# Nanobody replacements against a RelE/StbE family toxin

The target was a type II toxin-antitoxin system mRNA interferase toxin of the RelE/StbE family, from Candidatus Collierbacteria.

Target sequence: MEIEYPKRFLKAVRNLPLSEQLLLSQKIEIFKNNPQDPKLKTHQLTGKLKHIHSFSLTHSKRVLFVINDSKYIFIAVGSHDQVYR

Starting nanobody, numbered sequentially along the chain: QVQLVESGGGLVQAGDSLRLACAASGITFSTYDMGWFRQAPGKEREYIARIVKGSGRTYYADSVKGRYTISRDNAKNTAYLQMNSLKPEDTANYYCAAIKRPRDARVAIPPVYWGQGTQVTVSS

Computed backbone of the complex, before any changes:
């Protein structure tokens, strides 16, 4: 499985508390094994954003990604307001 | 090759104490921060405590401050979590983590090794 981390995504990750950066590492291992693992609560967004998918980082924060040419590209992380602006 | 093995979990009653241990192999233990997390059924994994390499400075989540103490013994490649005044709400699978914090800020996702977990069940 190939995952890309654009610079904007990595900058957003560095702005998370360290505890959440560590949880992201755990969630990425689950994602690599199965992106549809129930623990991730992965779902596709609706409407104009239906090409975007998300999985859960914490109760209140999610990771957004897209799928392009068999690659997963992680594009955003944060709360609902932070990732949908 | 890298292994973290937690031990010391079990079934105890409210008010009891437990000491968890995390034995590490396949890493240069002294160069890693060590942390503890827990996960109750149906909940997200929760950060509990961390002990920093070198200085030994400790950090705790508010939910466990004053009741839990993290420590390490670099000679034994082992981290510990002393848990006092246990409550039913502390029931969870407890995971240790070995955290290599990168020196280069451009590497944003810290490499982390996780243990398999040890179950702690606190009955009332």
């Amino acid at each position: 499985m190939e995952i890309e981390y654009p610079k904007r995504f990595l900058k957003a990750v560095r702005n998370l508390p360290l505890s959440e950066q560590l949880l992201l590492s755990q969630k990425i291992e689950i994602f690599k094994n199965n992106p549809q693992d129930p623990k991730l609560k992965t779902h596709q967004l609706t409407g104009k954003l239906k090409h975007i998918h998300s999985f859960s980082l914490t109760h209140s924060k999610r990771v957004l990604f897209v799928i392009n040419d068999s690659k997963y590209i992680f594009i955003a992380v944060g709360s609902h307001d932070q990732v949908y602006r | 090759q890298v292994q973290l093995v937690e031990s010391g979990g079990g079934l105890v009653q409210a008010g009891d104490s437990l000491r968890l241990a995390c034995a590490a192999s396949g890493i240069t233990f002294s160069t890693y921060d060590m942390g503890w997390f827990r996960q109750a059924p149906g909940k997200e994994r929760e950060y509990i405590a961390r002990i920093v390499k070198g200085s030994g400075r400790t950090y705790y989540a508010d939910s466990v401050k004053g009741r839990y103490t993290i420590s390490r013994d670099n000679a034994k490649n082992t981290a510990y979590l002393q848990m006092n005044s246990l409550k039913p709400e502390d029931t969870a699978n407890y995971y240790c983590a070995a955290i290599k914090r990168p020196r280069d800020a451009r590497v944003a996702i810290p490499p982390v090794y996780w243990g398999q977990g040890t179950q702690v069940t606190v009955s009332s």

All structures and binding effects described here were computed, not measured.

## A105E

Mutant A105E had a predicted affinity similar to that of the template, the best design so far, which at this point was the starting nanobody. A105, in the binder's CDR3 loop, had made a backbone hydrogen bond to target R14, whereas E105 only grazed that residue. Glutamate can pair with arginine, but no salt bridge appeared, and the replacement was not kept.

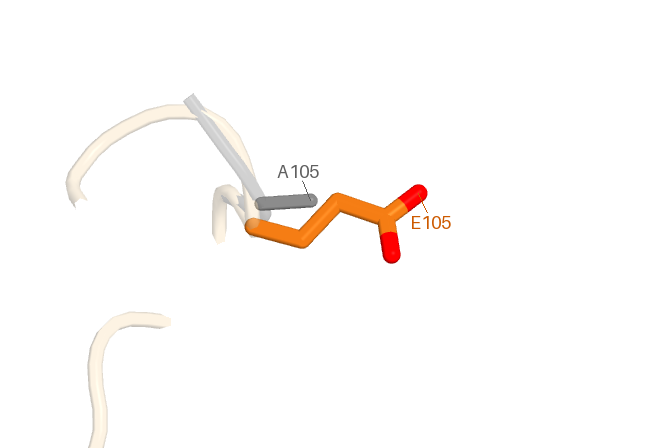
A105E, with no target residue near enough to be drawn; close-ups show the old side chain in gray, the new one in orange and target residues in blue. Only one of the repeated predictions is pictured each time, with dashes for its possible hydrogen bonds; the text counts only contacts that most of the models share.

## I109M

I109M lowered the predicted affinity. I109, in CDR3, had rested against target Y5 and L10, and the mutant could not be placed reliably on the target. Methionine is also hydrophobic, so this patch may prefer the branched, less flexible shape of isoleucine.

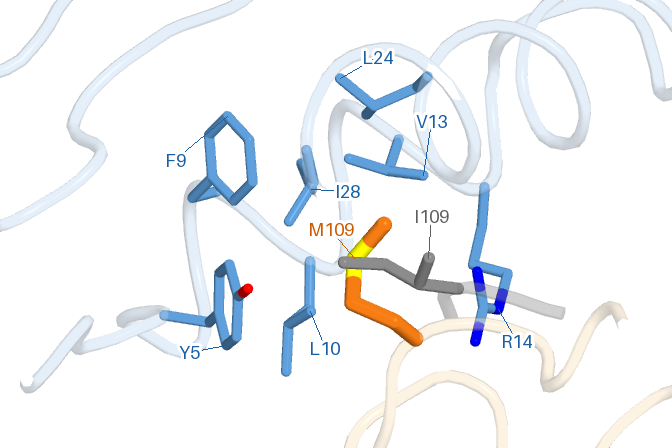
I109M with target Y5, F9, L10, V13, R14, L24 and I28.

## I99F + P110Q

Predicted binding after I99F + P110Q was far worse than the template's. In CDR3, I99 had lain against target L22 and P110 against target Q21, neighbours on a helix. The mutant had no dependable binding pose, so the added aromatic bulk and the loss of proline's rigidity were both possible causes.

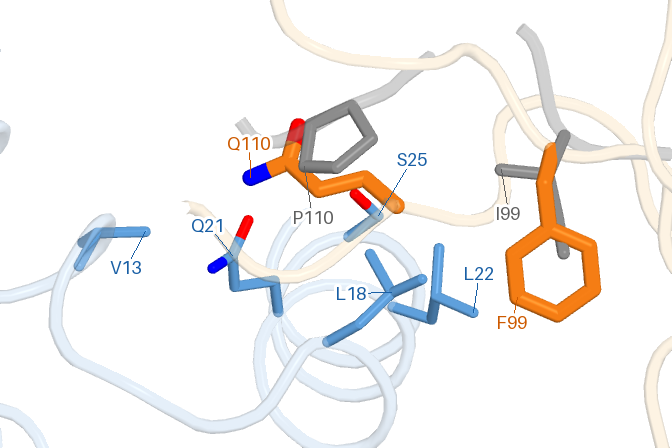
I99F + P110Q, laid onto the template's pose, with target V13, L18, Q21, L22 and S25.

## A108E + P110G

Given A108E + P110G, the binder was expected to bind worse. Its A108 had only brushed target L10 and R14, while P110 had contacted target Q21. The new pose was uncertain. Glycine may have loosened CDR3, or glutamate may have sat poorly near the leucine.

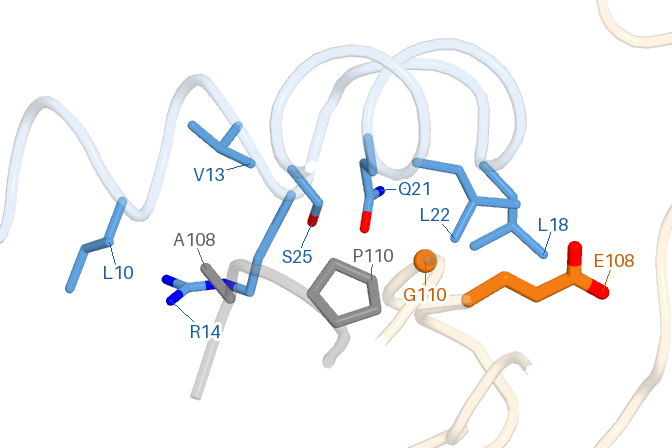
A108E + P110G, laid onto the template's pose, with target L10, V13, R14, L18, Q21, L22 and S25.

## I99T

Mutant I99T had a lower predicted affinity than the template, and no reliable pose. Threonine keeps isoleucine's branching but is smaller and more polar, which probably made it a poorer partner for target L22.

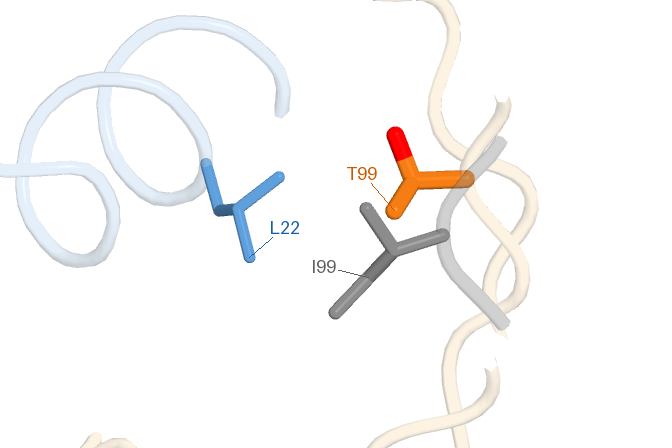
I99T with target L22.

## P110Q + V112S

P110Q + V112S sharply reduced the predicted affinity. Binder P110 and V112 had lain against target Q21 and S25, about a helical turn apart. Both replacements swapped compact nonpolar side chains for polar ones, but the pose was too uncertain to show which mattered.

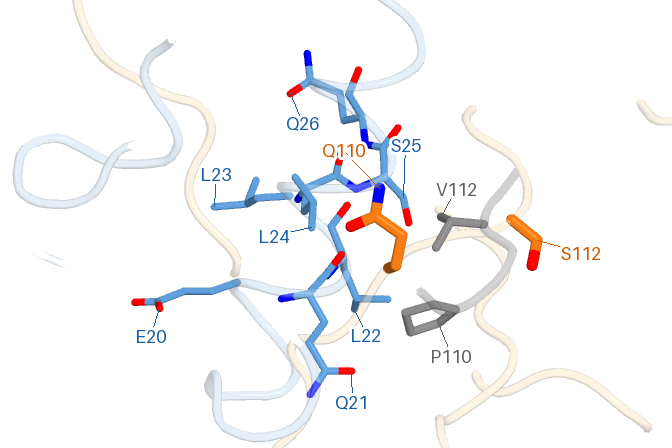
P110Q + V112S, laid onto the template's pose, with target E20, Q21, L22, L23, L24, S25 and Q26.

## I99L + V112W

Modelled binding after I99L + V112W was worse than the template's. The original residues had contacted target L22 and S25, and the mutant gave no trustworthy pose to compare. Both replacements were hydrophobic, which suggested that shape or size also counted at one position or both.

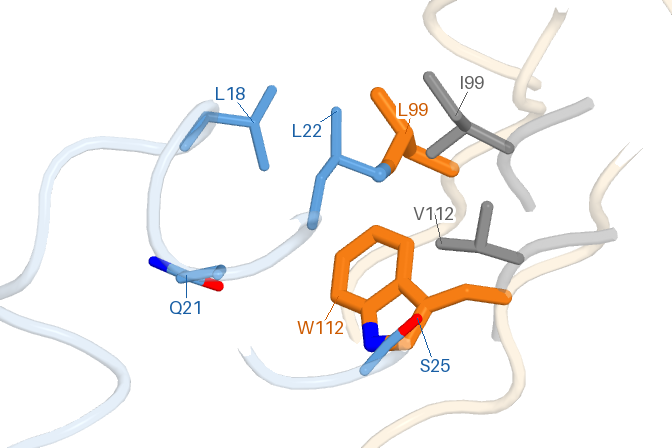
I99L + V112W with target L18, Q21, L22 and S25.

## I99Q

With I99Q, the binder was predicted to bind far worse, and its placement was again unresolved. A polar amide is a poor match for target L22. Together with I99T, this pointed to a need for a nonpolar side chain at binder position 99.

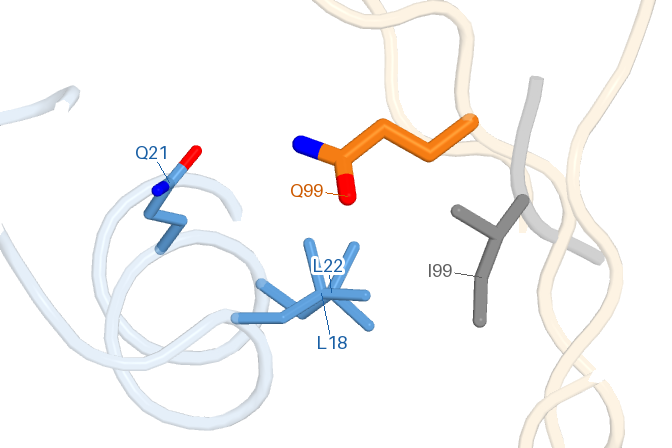
I99Q with target L18, Q21 and L22.

## A108L

Mutant A108L had a lower computed affinity than the template. Leucine might have extended alanine's faint contact with target L10, but no reliable pose emerged. As the mutant carrying A108E had also fared worse, this part of CDR3 may have had little room for a larger side chain.

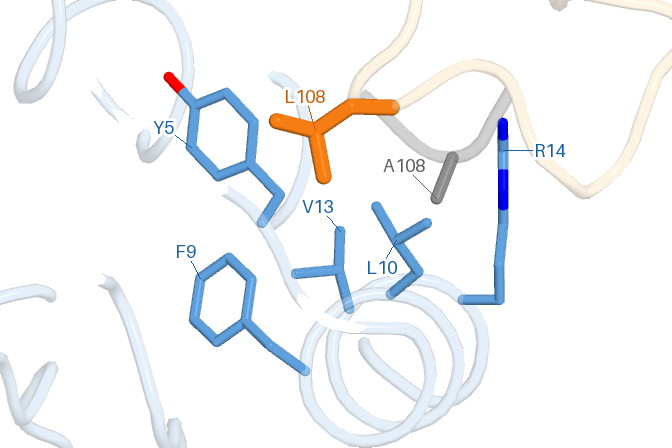
A108L with target Y5, F9, L10, V13 and R14.

## A105G + R106D

A105G + R106D raised the predicted affinity, and this mutant became the template. Binder position 105 lost its backbone hydrogen bond to target R14 and kept no stable contact. R106 had grazed target L10 and R14, and D106 grazed only R14. Meanwhile, binder V107 settled against target L10.

Swapping a positive charge for a negative one near R14 may have relieved repulsion, and glycine may have let the loop adjust. Neither replacement was tested alone.

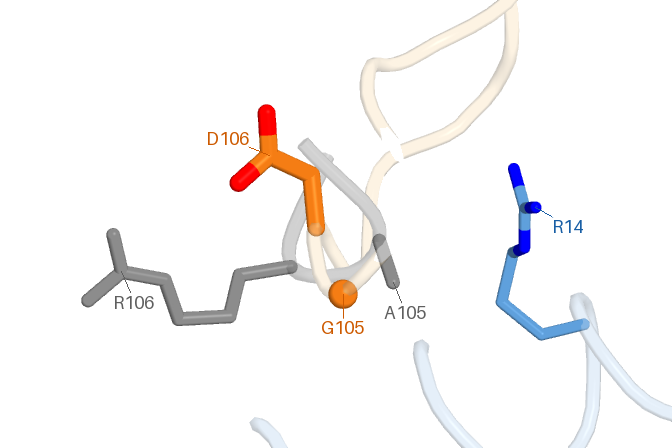
A105G + R106D with target R14.

## V107L

Predicted binding after V107L was better than the template's, and the replacement was carried forward. In CDR3, V107 had contacted target L10 and K11, and leucine kept both while also reaching target K7. Its extra length probably covered more of this helix face, where the hydrocarbon stems of the lysines can extend the nonpolar surface around L10.

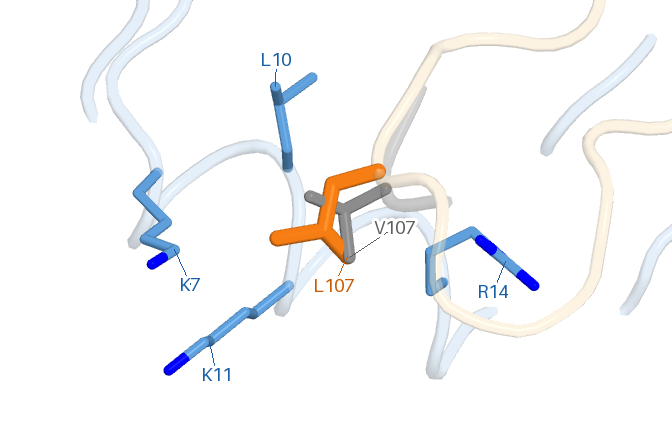
V107L with target K7, L10, K11 and R14.

## D106E + P111K

Given D106E + P111K, the binder was expected to bind far better, and this mutant became the template. D106 had by then acquired a backbone hydrogen bond to target R14, which E106 retained. Binder P111 had made no lasting contact, whereas K111 lightly touched target E29. Framework Y47 of the binder also gained contact with target L22.

Both new side chains lay near opposite charges, which may have helped, although neither formed a salt bridge. These modest contact changes did not explain the size of the gain or show which replacement supplied it.

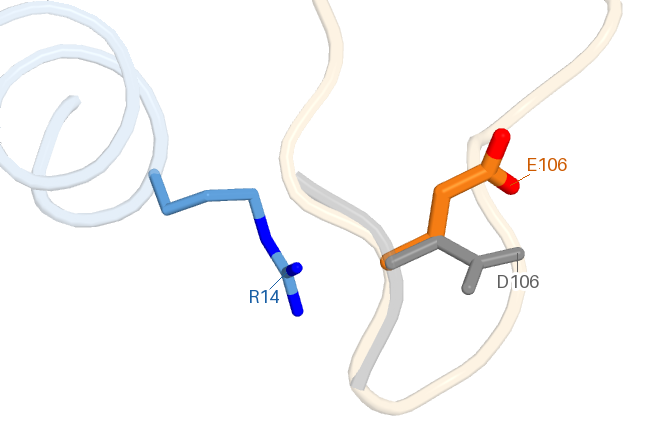
D106E with target R14.

## L107N + P110A

Mutant L107N + P110A had a far lower predicted affinity than the template. Binder L107 had covered target K7, L10 and K11, but asparagine held only L10. In this template, P110 lay against target Q21 and L22 and made a backbone hydrogen bond to target S25, whereas alanine merely skimmed L22 and S25.

Binder P102 gained contact with target R14, but Y47 lost target L22 and I109 lost target L24 and S25. The pair appeared to loosen packing well beyond the replaced residues.

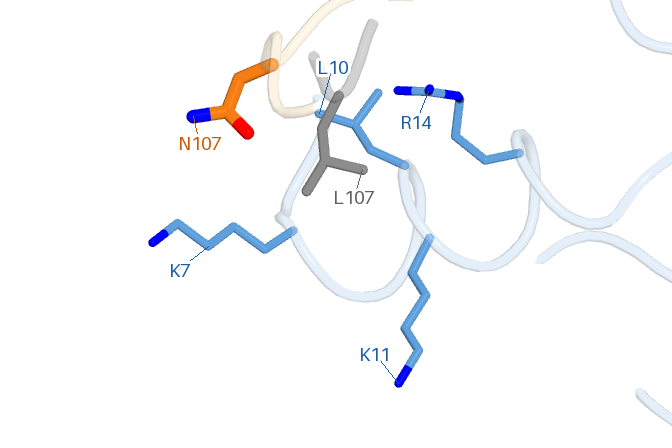
L107N with target K7, L10, K11 and R14.

## G105V + L107W

G105V + L107W greatly lowered the predicted affinity. Binder V105 grazed target R14, as glycine had in this template. W107 kept leucine's contacts and added R14, but binder P110 lost its backbone hydrogen bond to target S25. Added bulk at either position may have shifted CDR3, so a broader local contact was no guarantee of a better fit.

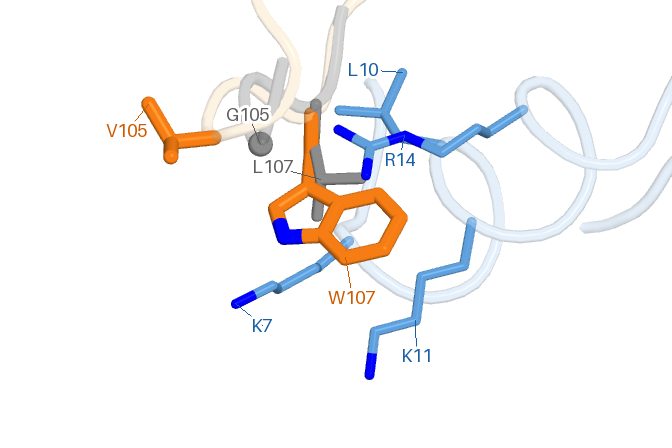
G105V + L107W with target K7, L10, K11 and R14.

## R103Y + I109Q

Computed binding after R103Y + I109Q was far worse than the template's. CDR3 position 103 only brushed target R14, before and after. Binder I109 had been seated against target Y5, L10, L24, S25 and I28, but glutamine made only faint contacts in this area, and binder Y47 lost target L22. A polar amide in such a hydrophobic patch was the likelier cause, though it was not isolated.

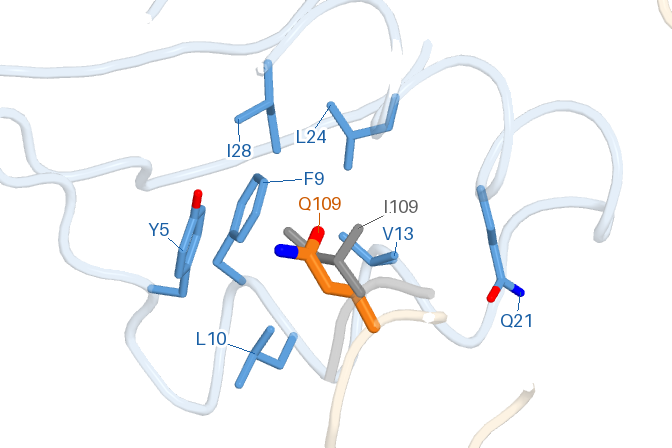
I109Q with target Y5, F9, L10, V13, Q21, L24 and I28.

## P110N

With P110N, the binder was predicted to bind worse. Asparagine kept proline's contact with target L22 and the backbone hydrogen bond to target S25, and it hydrogen bonded to target Q21 where proline had packed. However, neighbouring binder I109 lost target L24 and S25. Proline probably helped hold CDR3 in shape, consistent with the poorer results of every mutant that replaced it.

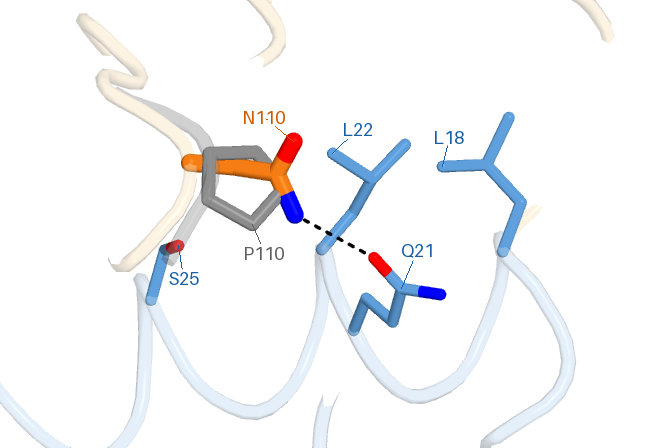
P110N with target L18, Q21, L22 and S25.

## V112E

Mutant V112E had a far lower predicted affinity than the template. Binder V112 had rested on target L22 and S25. Glutamate kept L22, left S25, and both packed against and hydrogen bonded to target Q26.

The binder's framework contacts shifted too: F37 moved from target L22 to Q26, R45 traded packing on Q26 for a hydrogen bond, and E44 gained a salt bridge to target K41. These polar gains apparently did not offset placing a charge beside L22 and disturbing the packing there.

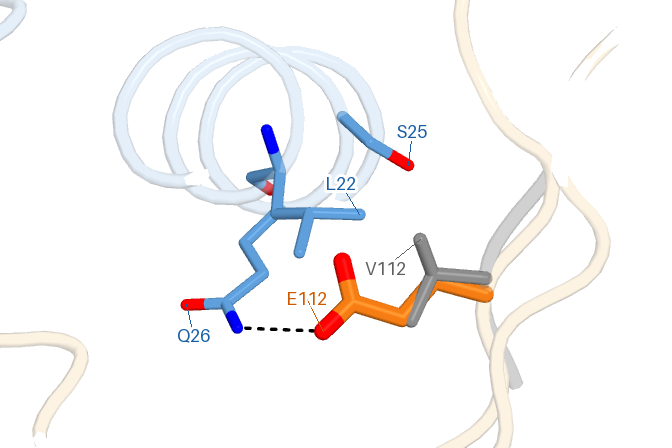
V112E with target L22, S25 and Q26.

## R101W + L107Y

R101W + L107Y left the predicted affinity about unchanged, and the template was retained. In CDR3, W101 kept arginine's contact with target L18 and added L22, while Y107 kept leucine's contacts and added target R14. However, binder Y47 lost target L22, and R50 in CDR2 lost target L18. Gains and losses may have cancelled, and an aromatic ring at position 107 seemed tolerable in this combination.

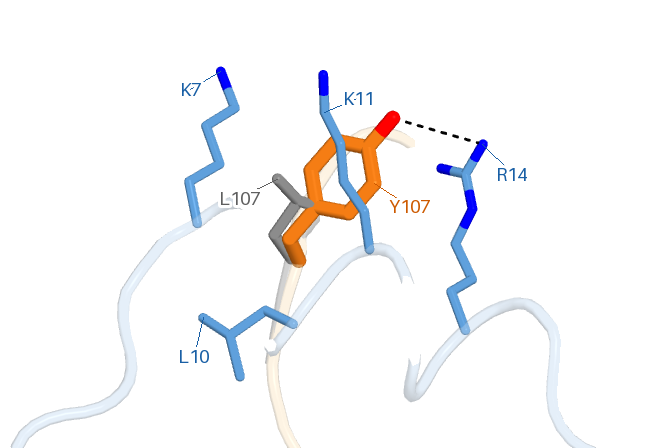
L107Y with target K7, L10, K11 and R14.

## A105G + R106E + V107L + P111K

The best design overall carried these replacements relative to the starting nanobody. It was predicted to bind far better than the start, with a confidently modelled interface.

Final sequence: QVQLVESGGGLVQAGDSLRLACAASGITFSTYDMGWFRQAPGKEREYIARIVKGSGRTYYADSVKGRYTISRDNAKNTAYLQMNSLKPEDTANYYCAAIKRPRDGELAIPKVYWGQGTQVTVSS

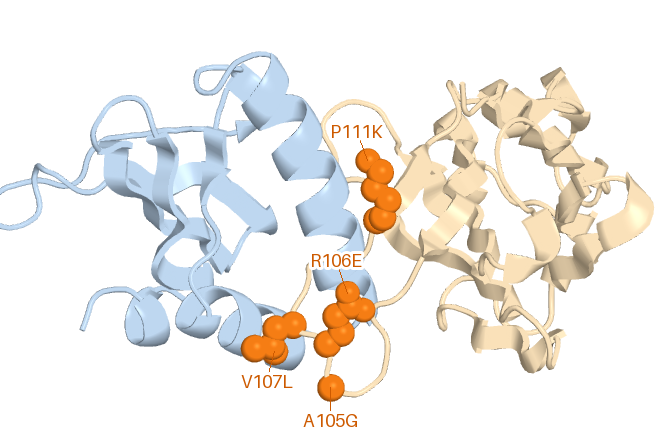
The whole final complex, with the target in pale blue, the binder in pale orange and the side chains that differ from the start as orange spheres.

## What the predictions favored

The predictions favored nonpolar CDR3 side chains fitted against the target's helices. Binder I109 covered target Y5, L10, L24, S25 and I28, and leucine at binder position 107 outperformed valine along target K7, L10 and K11. Target L22 was a hub, surrounded by binder F37, Y47, I99, P110 and V112. Isoleucine at 99, proline at 110, valine at 112 and a small alanine at 108 were never bettered.

Around this core, binder R50 and R101 lay on target L18, R45 and W114 lay on target Q26, and E44 formed a salt bridge with target K27. Glycine at binder position 105, an acidic residue at 106 near target R14 and lysine at 111 near target E29 were favored, though only as parts of paired replacements.

The predictions argued against polar or charged side chains at binder positions 99, 109 and 112, against enlarging A108, and against replacing P110. New hydrogen bonds or wider contacts brought no predicted benefit when they came at the cost of neighbouring interactions.